Engineer: A phenylalanine on a strand, with a loop arginine nearby, marks this site on the mycobacterial epoxide hydrolase EphG. The binder is a 91-residue minibinder.

Target: MTELTQTTTSDNIRVVEGFLNALQDEDFDTVEASFDDNLVYENAGYSRIKGGRRTAALLRRMEGRIGFEVKIHRVAADGSAVLTERTDVLVFGPLRIQFWVCGVFEVRDGRITLWRDYVDAFDMLKGLARGLVGLVIPSLKPTL

Starting binder: SAEANAVKLKSMKLMAASIVEIVKEEDGDDPELSEILKKLEDPESTPKEAEKAAKRLLDFMKALGRNTGLYKFMIIIAKIIIALLRYLKNQ

This is the structural model for those sequences.
Amino acid sequence: MTELTQTTTSDNIRVVEGFLNALQDEDFDTVEASFDDNLVYENAGYSRIKGGRRTAALLRRMEGRIGFEVKIHRVAADGSAVLTERTDVLVFGPLRIQFWVCGVFEVRDGRITLWRDYVDAFDMLKGLARGLVGLVIPSLKPTL
Amino acid sequence: SAEANAVKLKSMKLMAASIVEIVKEEDGDDPELSEILKKLEDPESTPKEAEKAAKRLLDFMKALGRNTGLYKFMIIIAKIIIALLRYLKNQ
Repeated sequence: MTELTQTTTSDNIRVVEGFLNALQDEDFDTVEASFDDNLVYENAGYSRIKGGRRTAALLRRMEGRIGFEVKIHRVAADGSAVLTERTDVLVFGPLRIQFWVCGVFEVRDGRITLWRDYVDAFDMLKGLARGLVGLVIPSLKPTL
Repeated sequence: SAEANAVKLKSMKLMAASIVEIVKEEDGDDPELSEILKKLEDPESTPKEAEKAAKRLLDFMKALGRNTGLYKFMIIIAKIIIALLRYLKNQ
């Protein structure tokens, strides 16, 4: 029981870390393969998108236009759930918007069925302001 | 400089275009959104043209009348984009 649980949770962590790294690397084939067909992608309190293929298609539209960078500070698994504490960056050309994220993923049969991010709206606005300052004062540009 | 302003313009257009895509996913496509997106994705569009497109986007979102956290946030971001584009226009 304990040994099987540790193996399964370690595999689930690898799936989530692999997905986030693939998104950063613009490896959208791996991104799509990571998703269950019935994925729910949620920005808590703001939006919900259903469908793994639909979500992957939306993310693929970012290619060459909007970048994504991630630094995972902590990760833990509880059965099928994977919890992450991250700093993410959305990259709009030279504008870098850096913000803190806590995320919850559900993994079933090696595929992500839930991707829910919790982002504070004020932190996002501060991230935008910091990014705009970095356009004028390059030494203040946000970096991971 | 002119190069620095071109870089800022590109970033503002990309942010506004992202809002258009989110609106399309939340409330469906519309010819107005397609026209706005064409202007924002045009690398030759000026700060004045981009400001007009962003104002059309803001007006479109307001006319939808959605009172959700997402739309409230997007309206705030659009207003910031418009202010920055107006600044670039006056440079």

Analyst: Every structure and binding effect here is computed, not measured. Each round tests one mutation against the working design, the best so far.

Engineer: Binder V7 rests against target P94. True or false: V7→K is predicted to favor binding.

Analyst: False; it strongly disfavors it and is dropped. No reliable pose emerges, so contacts cannot explain why.

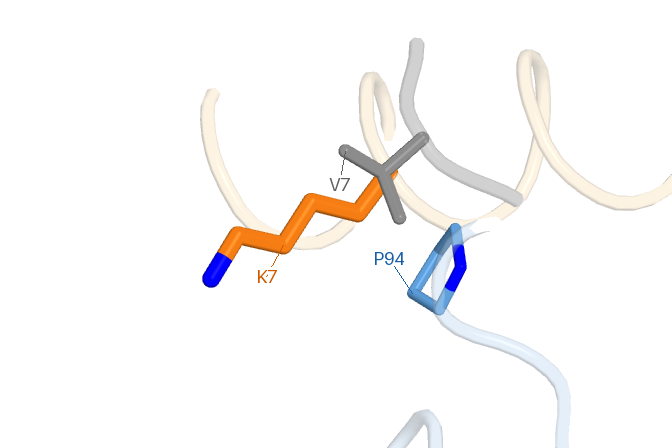
V7→K beside target P94, with the old side chain gray, the new orange and target residues blue. In every panel, a dashed line is a polar contact in that particular model; only those that persist from model to model count as bonds in the text.

Engineer: Binder E25 forms a salt bridge with target R54 and touches L58. With E25→F, would binding suffer?

Analyst: No, predicted binding improves greatly, and F25 is kept. It lies against target I49, R54 and L58, probably burying greasy surface. Binder L14, S18 and E21 also gain contacts with target R65, I66 and M62, respectively.

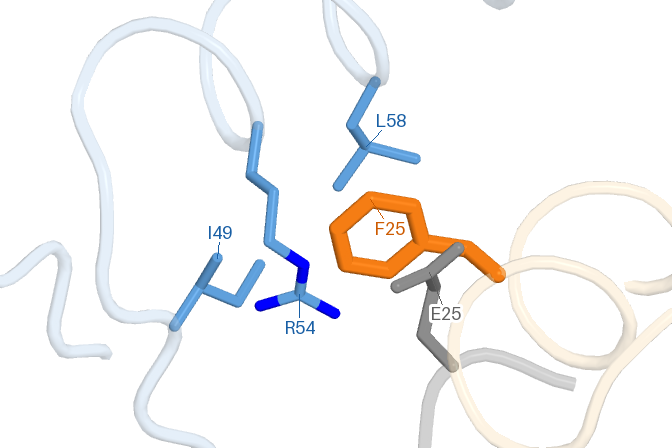
E25→F with target I49, R54 and L58.

Engineer: Binder S11 hydrogen-bonds to the target backbone at F92 and L95. How does S11→M change binding?

Analyst: It sharply erodes predicted binding, leaving no trustworthy pose. Methionine lacks the hydroxyl and may be too long.

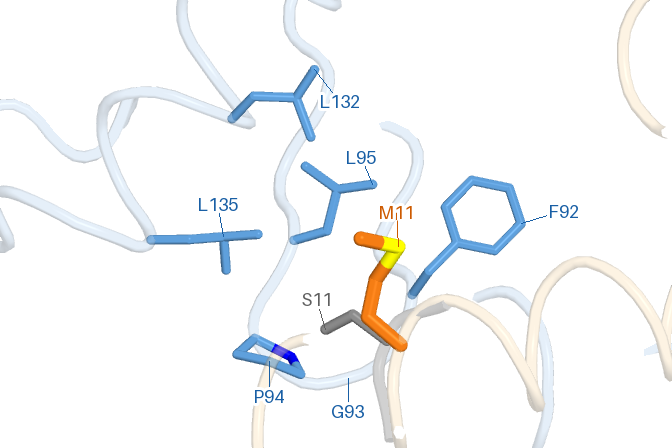
S11→M near target F92, G93, P94 and L95.

Engineer: Binder F25 covers target I49, R54 and L58. Does F25→Y give EphG a stronger partner?

Analyst: No, a weaker one is predicted. Those contacts persist, though binder K8 loses target L135. The added hydroxyl may be costly to bury.

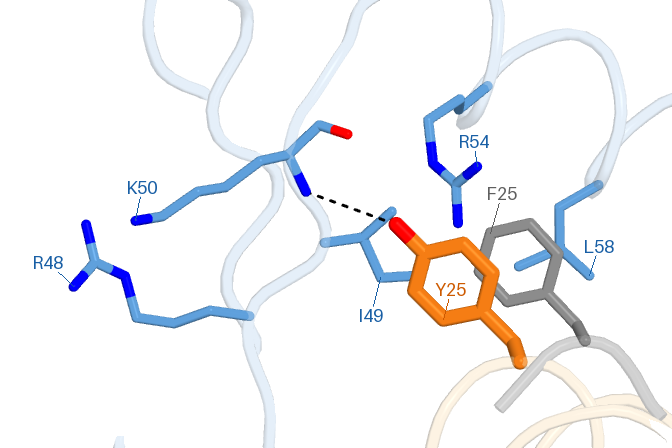
F25→Y with target I49, R54 and L58.

Engineer: Binder E26 only grazes target I49. Does E26→Y make the binder stickier?

Analyst: Yes, stickier in the prediction, and Y26 joins the working design. It settles against target I49, plausibly extending the hydrophobic patch beside binder F25.

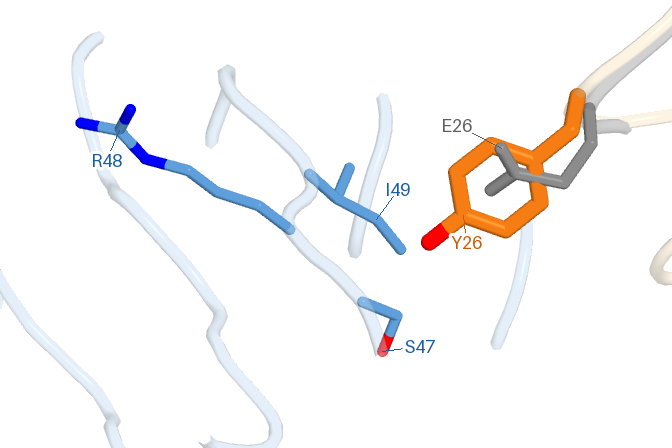
E26→Y with target S47, R48 and I49.

Engineer: Binder M12 brushes target L95 and L132. Is M12→K affinity-enhancing, reducing or neutral?

Analyst: Strongly affinity-reducing, as modelled, with no dependable pose. A charge may be poorly tolerated beside those leucines.

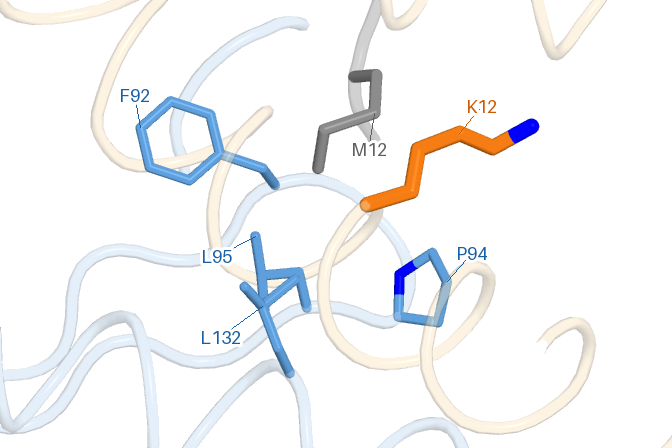
M12→K laid onto the earlier design's pose, near target L95 and L132.

Engineer: Binder E41 makes a salt bridge with target R65. True or false: E41→W would favor binding.

Analyst: False; predicted binding falls steeply. Tryptophan still touches the arginine, but packing apparently cannot replace the charge pairing.

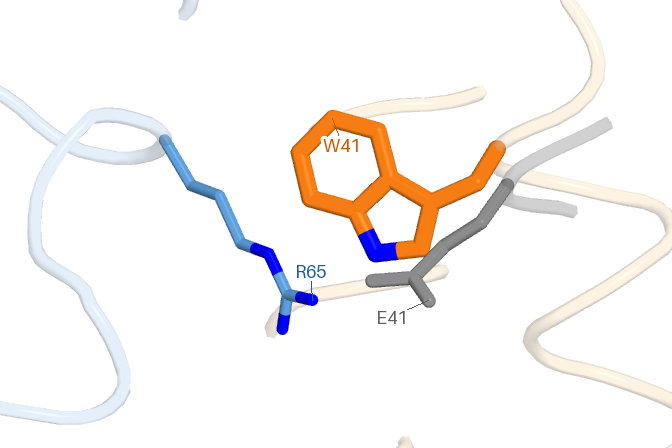
E41→W beside target R65.

Engineer: Binder K8 now skims target L135 and V136. Would binding suffer with K8→W?

Analyst: No, it is expected to hold steady, so K8 stays. Tryptophan meets target L132, L135 and V136, and binder V7 gains target L135, yet the added contacts bring no clear benefit.

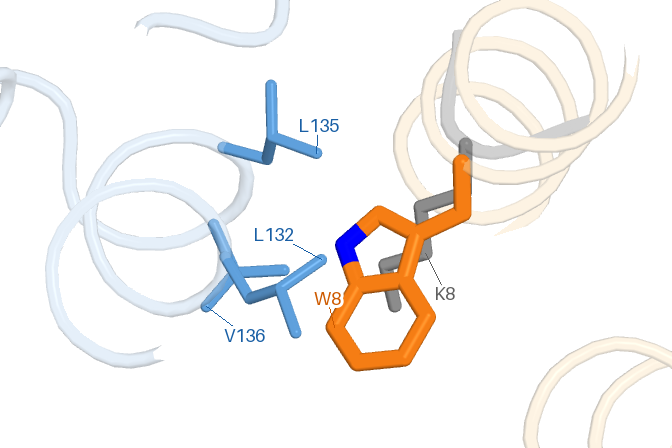
K8→W with target L132, L135 and V136.

Engineer: Back to binder F25, on target I49, R54 and L58. What does F25→V do?

Analyst: It erodes predicted binding. Valine keeps target L58 and makes a backbone hydrogen bond to R54, but seems too short to reach I49.

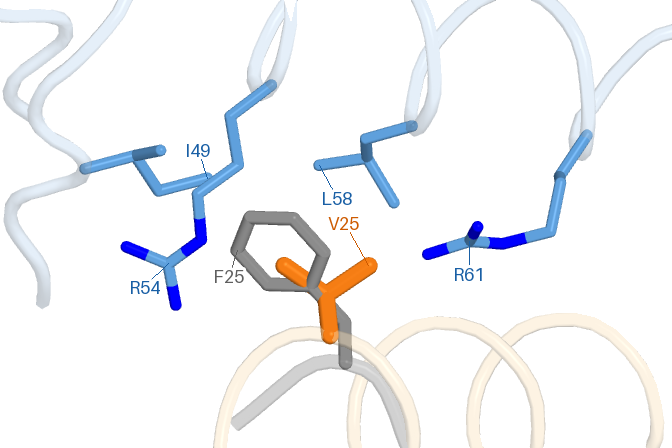
F25→V with target I49, R54, L58 and R61.

Engineer: Binder L14 leans on target R65 and F92. Does L14→E make a stronger partner?

Analyst: No, a far weaker one, by prediction. Glutamate hardly reaches target R65, F92 or G93, and binder I80 loses target L128. Despite the nearby arginine, this position seems to need nonpolar packing.

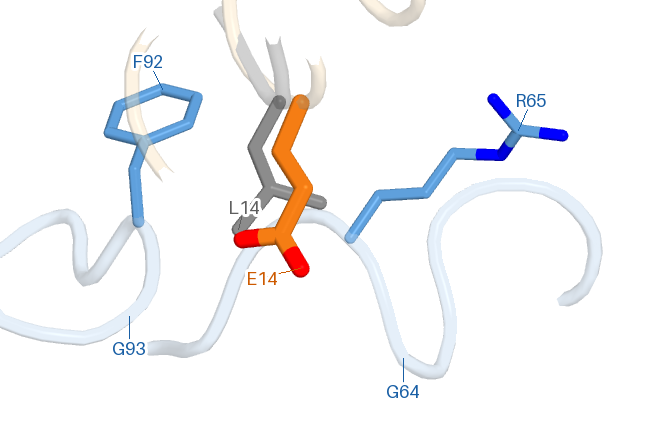
L14→E with target G64, R65, F92 and G93.

Engineer: Binder S11 bonds to the backbone of target F92 and L95. Is the binder stickier with S11→Y?

Analyst: No, it is modelled as much less sticky. Tyrosine touches target F92, G93 and P94, but the hydrogen bonds vanish and binder V7 loses target P94. Together with methionine, this suggests only a small polar side chain fits.

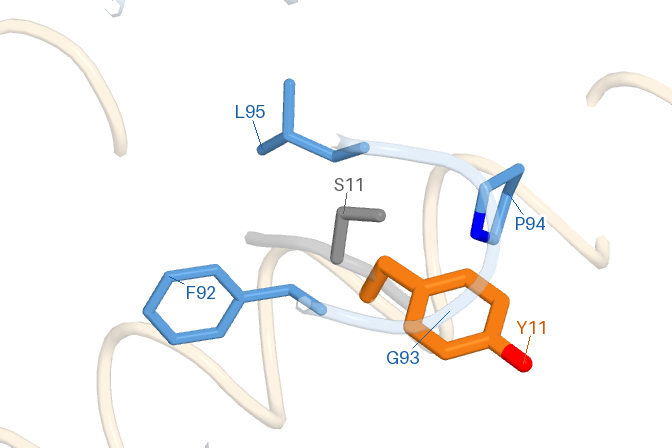
S11→Y with target F92, G93, P94 and L95.

Engineer: Binder E21 forms salt bridges with target R61 and R65 and touches M62. How would you categorise E21→Q?

Analyst: Strongly affinity-reducing in the prediction. Glutamine hydrogen-bonds to target R61 and still contacts M62 and R65. Its shape is so similar that the lost charge is the likely cause.

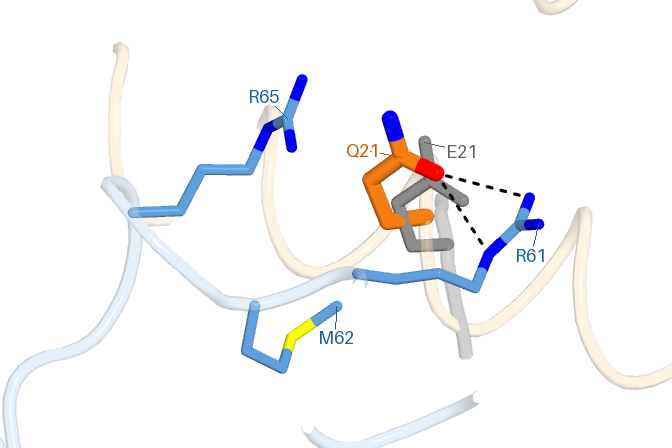
E21→Q with target R61, M62 and R65.

Engineer: Binder V7 still sits on target P94. True or false: on the current working design, V7→K would favor binding.

Analyst: True; predicted binding improves, and K7 is kept. Lysine also rests on target P94, so that contact doesn't explain the reversal from the first round. Perhaps binder F25 and Y26 now steady the pose enough to accommodate it.

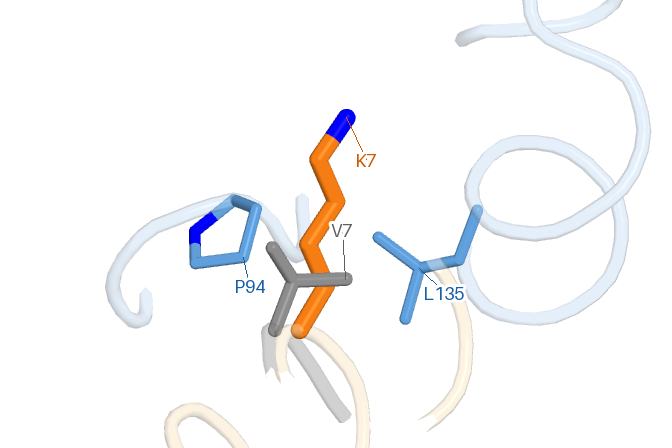
V7→K with target P94 and L135.

Engineer: Binder K24 lies near target R61, another positive charge. Would K24→F hurt binding?

Analyst: Yes, predicted binding suffers badly, and the pose becomes uncertain. Removing a repulsion might be expected to help, so the contacts leave this unexplained.

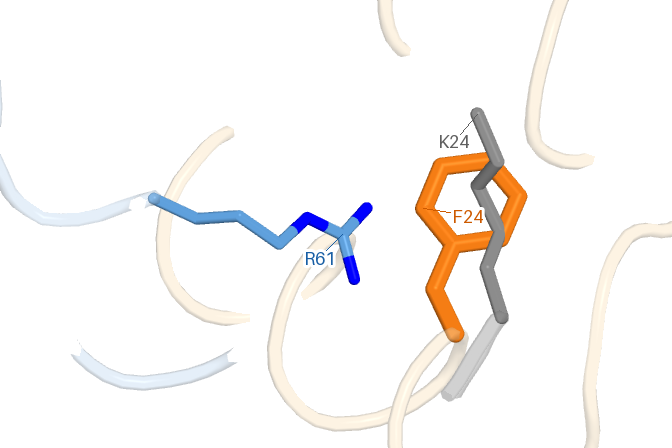
K24→F beside target R61.

Engineer: With binder F25 spanning target I49, R54 and L58, how does F25→I change binding?

Analyst: It erodes computed binding severely. Isoleucine contacts target L58, R61 and M62, giving up I49 and R54. Like valine, it probably lacks the ring's reach.

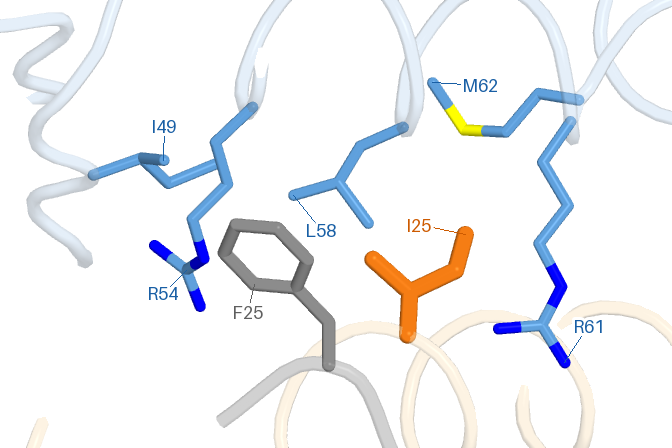
F25→I with target I49, R54, L58, R61 and M62.

Engineer: Binder A4 scarcely reaches target L135. Does A4→I give a stronger partner?

Analyst: No, an equivalent one is predicted, so A4 stays. Isoleucine picks up target V136 while binder K8 loses target L135, possibly an even trade.

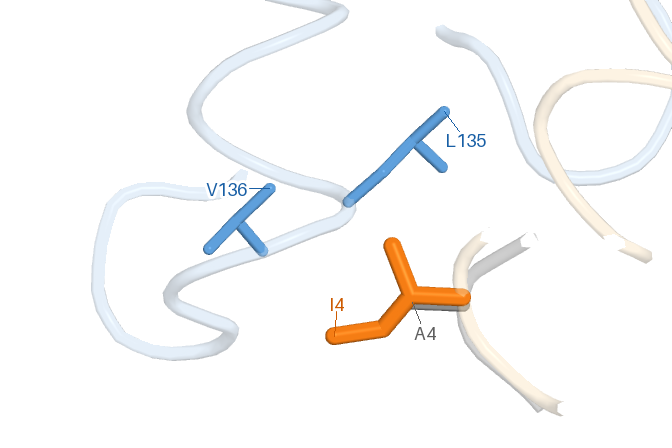
A4→I with target L135 and V136.

Engineer: Binder E21 pairs with target R61 and R65. Does E21→W make the binder stickier?

Analyst: No, far less sticky as modelled, with no credible pose. The charge is gone, as with glutamine, and bulk may add to the cost.

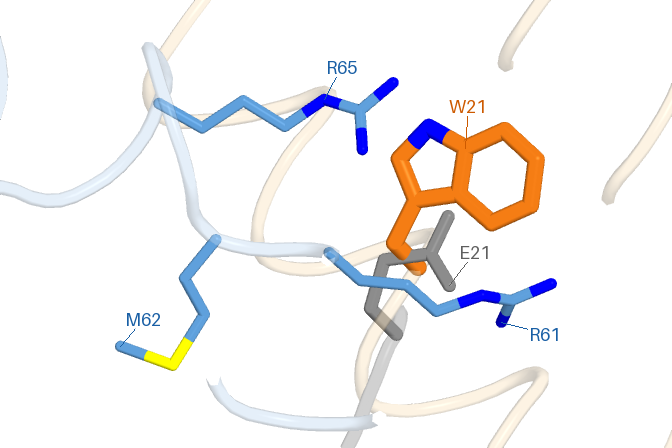
E21→W with target R61, M62 and R65.

Engineer: Which design ranks best overall?

Analyst: The one carrying E25→F, E26→Y and V7→K. It is predicted to bind far better than the start, with a confidently modelled interface.

Final binder: SAEANAKKLKSMKLMAASIVEIVKFYDGDDPELSEILKKLEDPESTPKEAEKAAKRLLDFMKALGRNTGLYKFMIIIAKIIIALLRYLKNQ

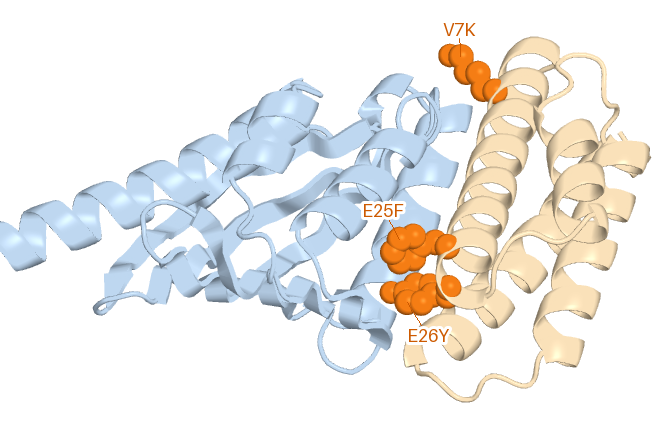
The final complex, with the target pale blue, the binder pale orange and side chains that differ from the start as orange spheres.

Engineer: What does this target want from a binder?

Analyst: The predictions favor a first helix whose chemistry changes along its length to match the target. Binder position 11 suits a small serine, bonding to the backbone of target F92 and L95, while nonpolar binder L14 and M15 cover target F92. Binder E21, joined by E41 from the second helix, supplies negative charge to the target's R61 and R65 patch. Around target I49, aromatic rings do best: phenylalanine at binder position 25 and tyrosine at 26. With those present, lysine is favored at binder position 7.

On the binder's fourth helix, L70, F73, I80 and L84 meet a surface including target Y46, M124, L125, L128 and L132, though no round tests them.

The predictions argue against bulk at binder position 11, lysine at 12, glutamate at 14, phenylalanine at 24, losing the acid at 21 or 41, and swapping F25 for tyrosine, valine or isoleucine. Larger hydrophobic residues at binder positions 4 and 8 bring no predicted gain.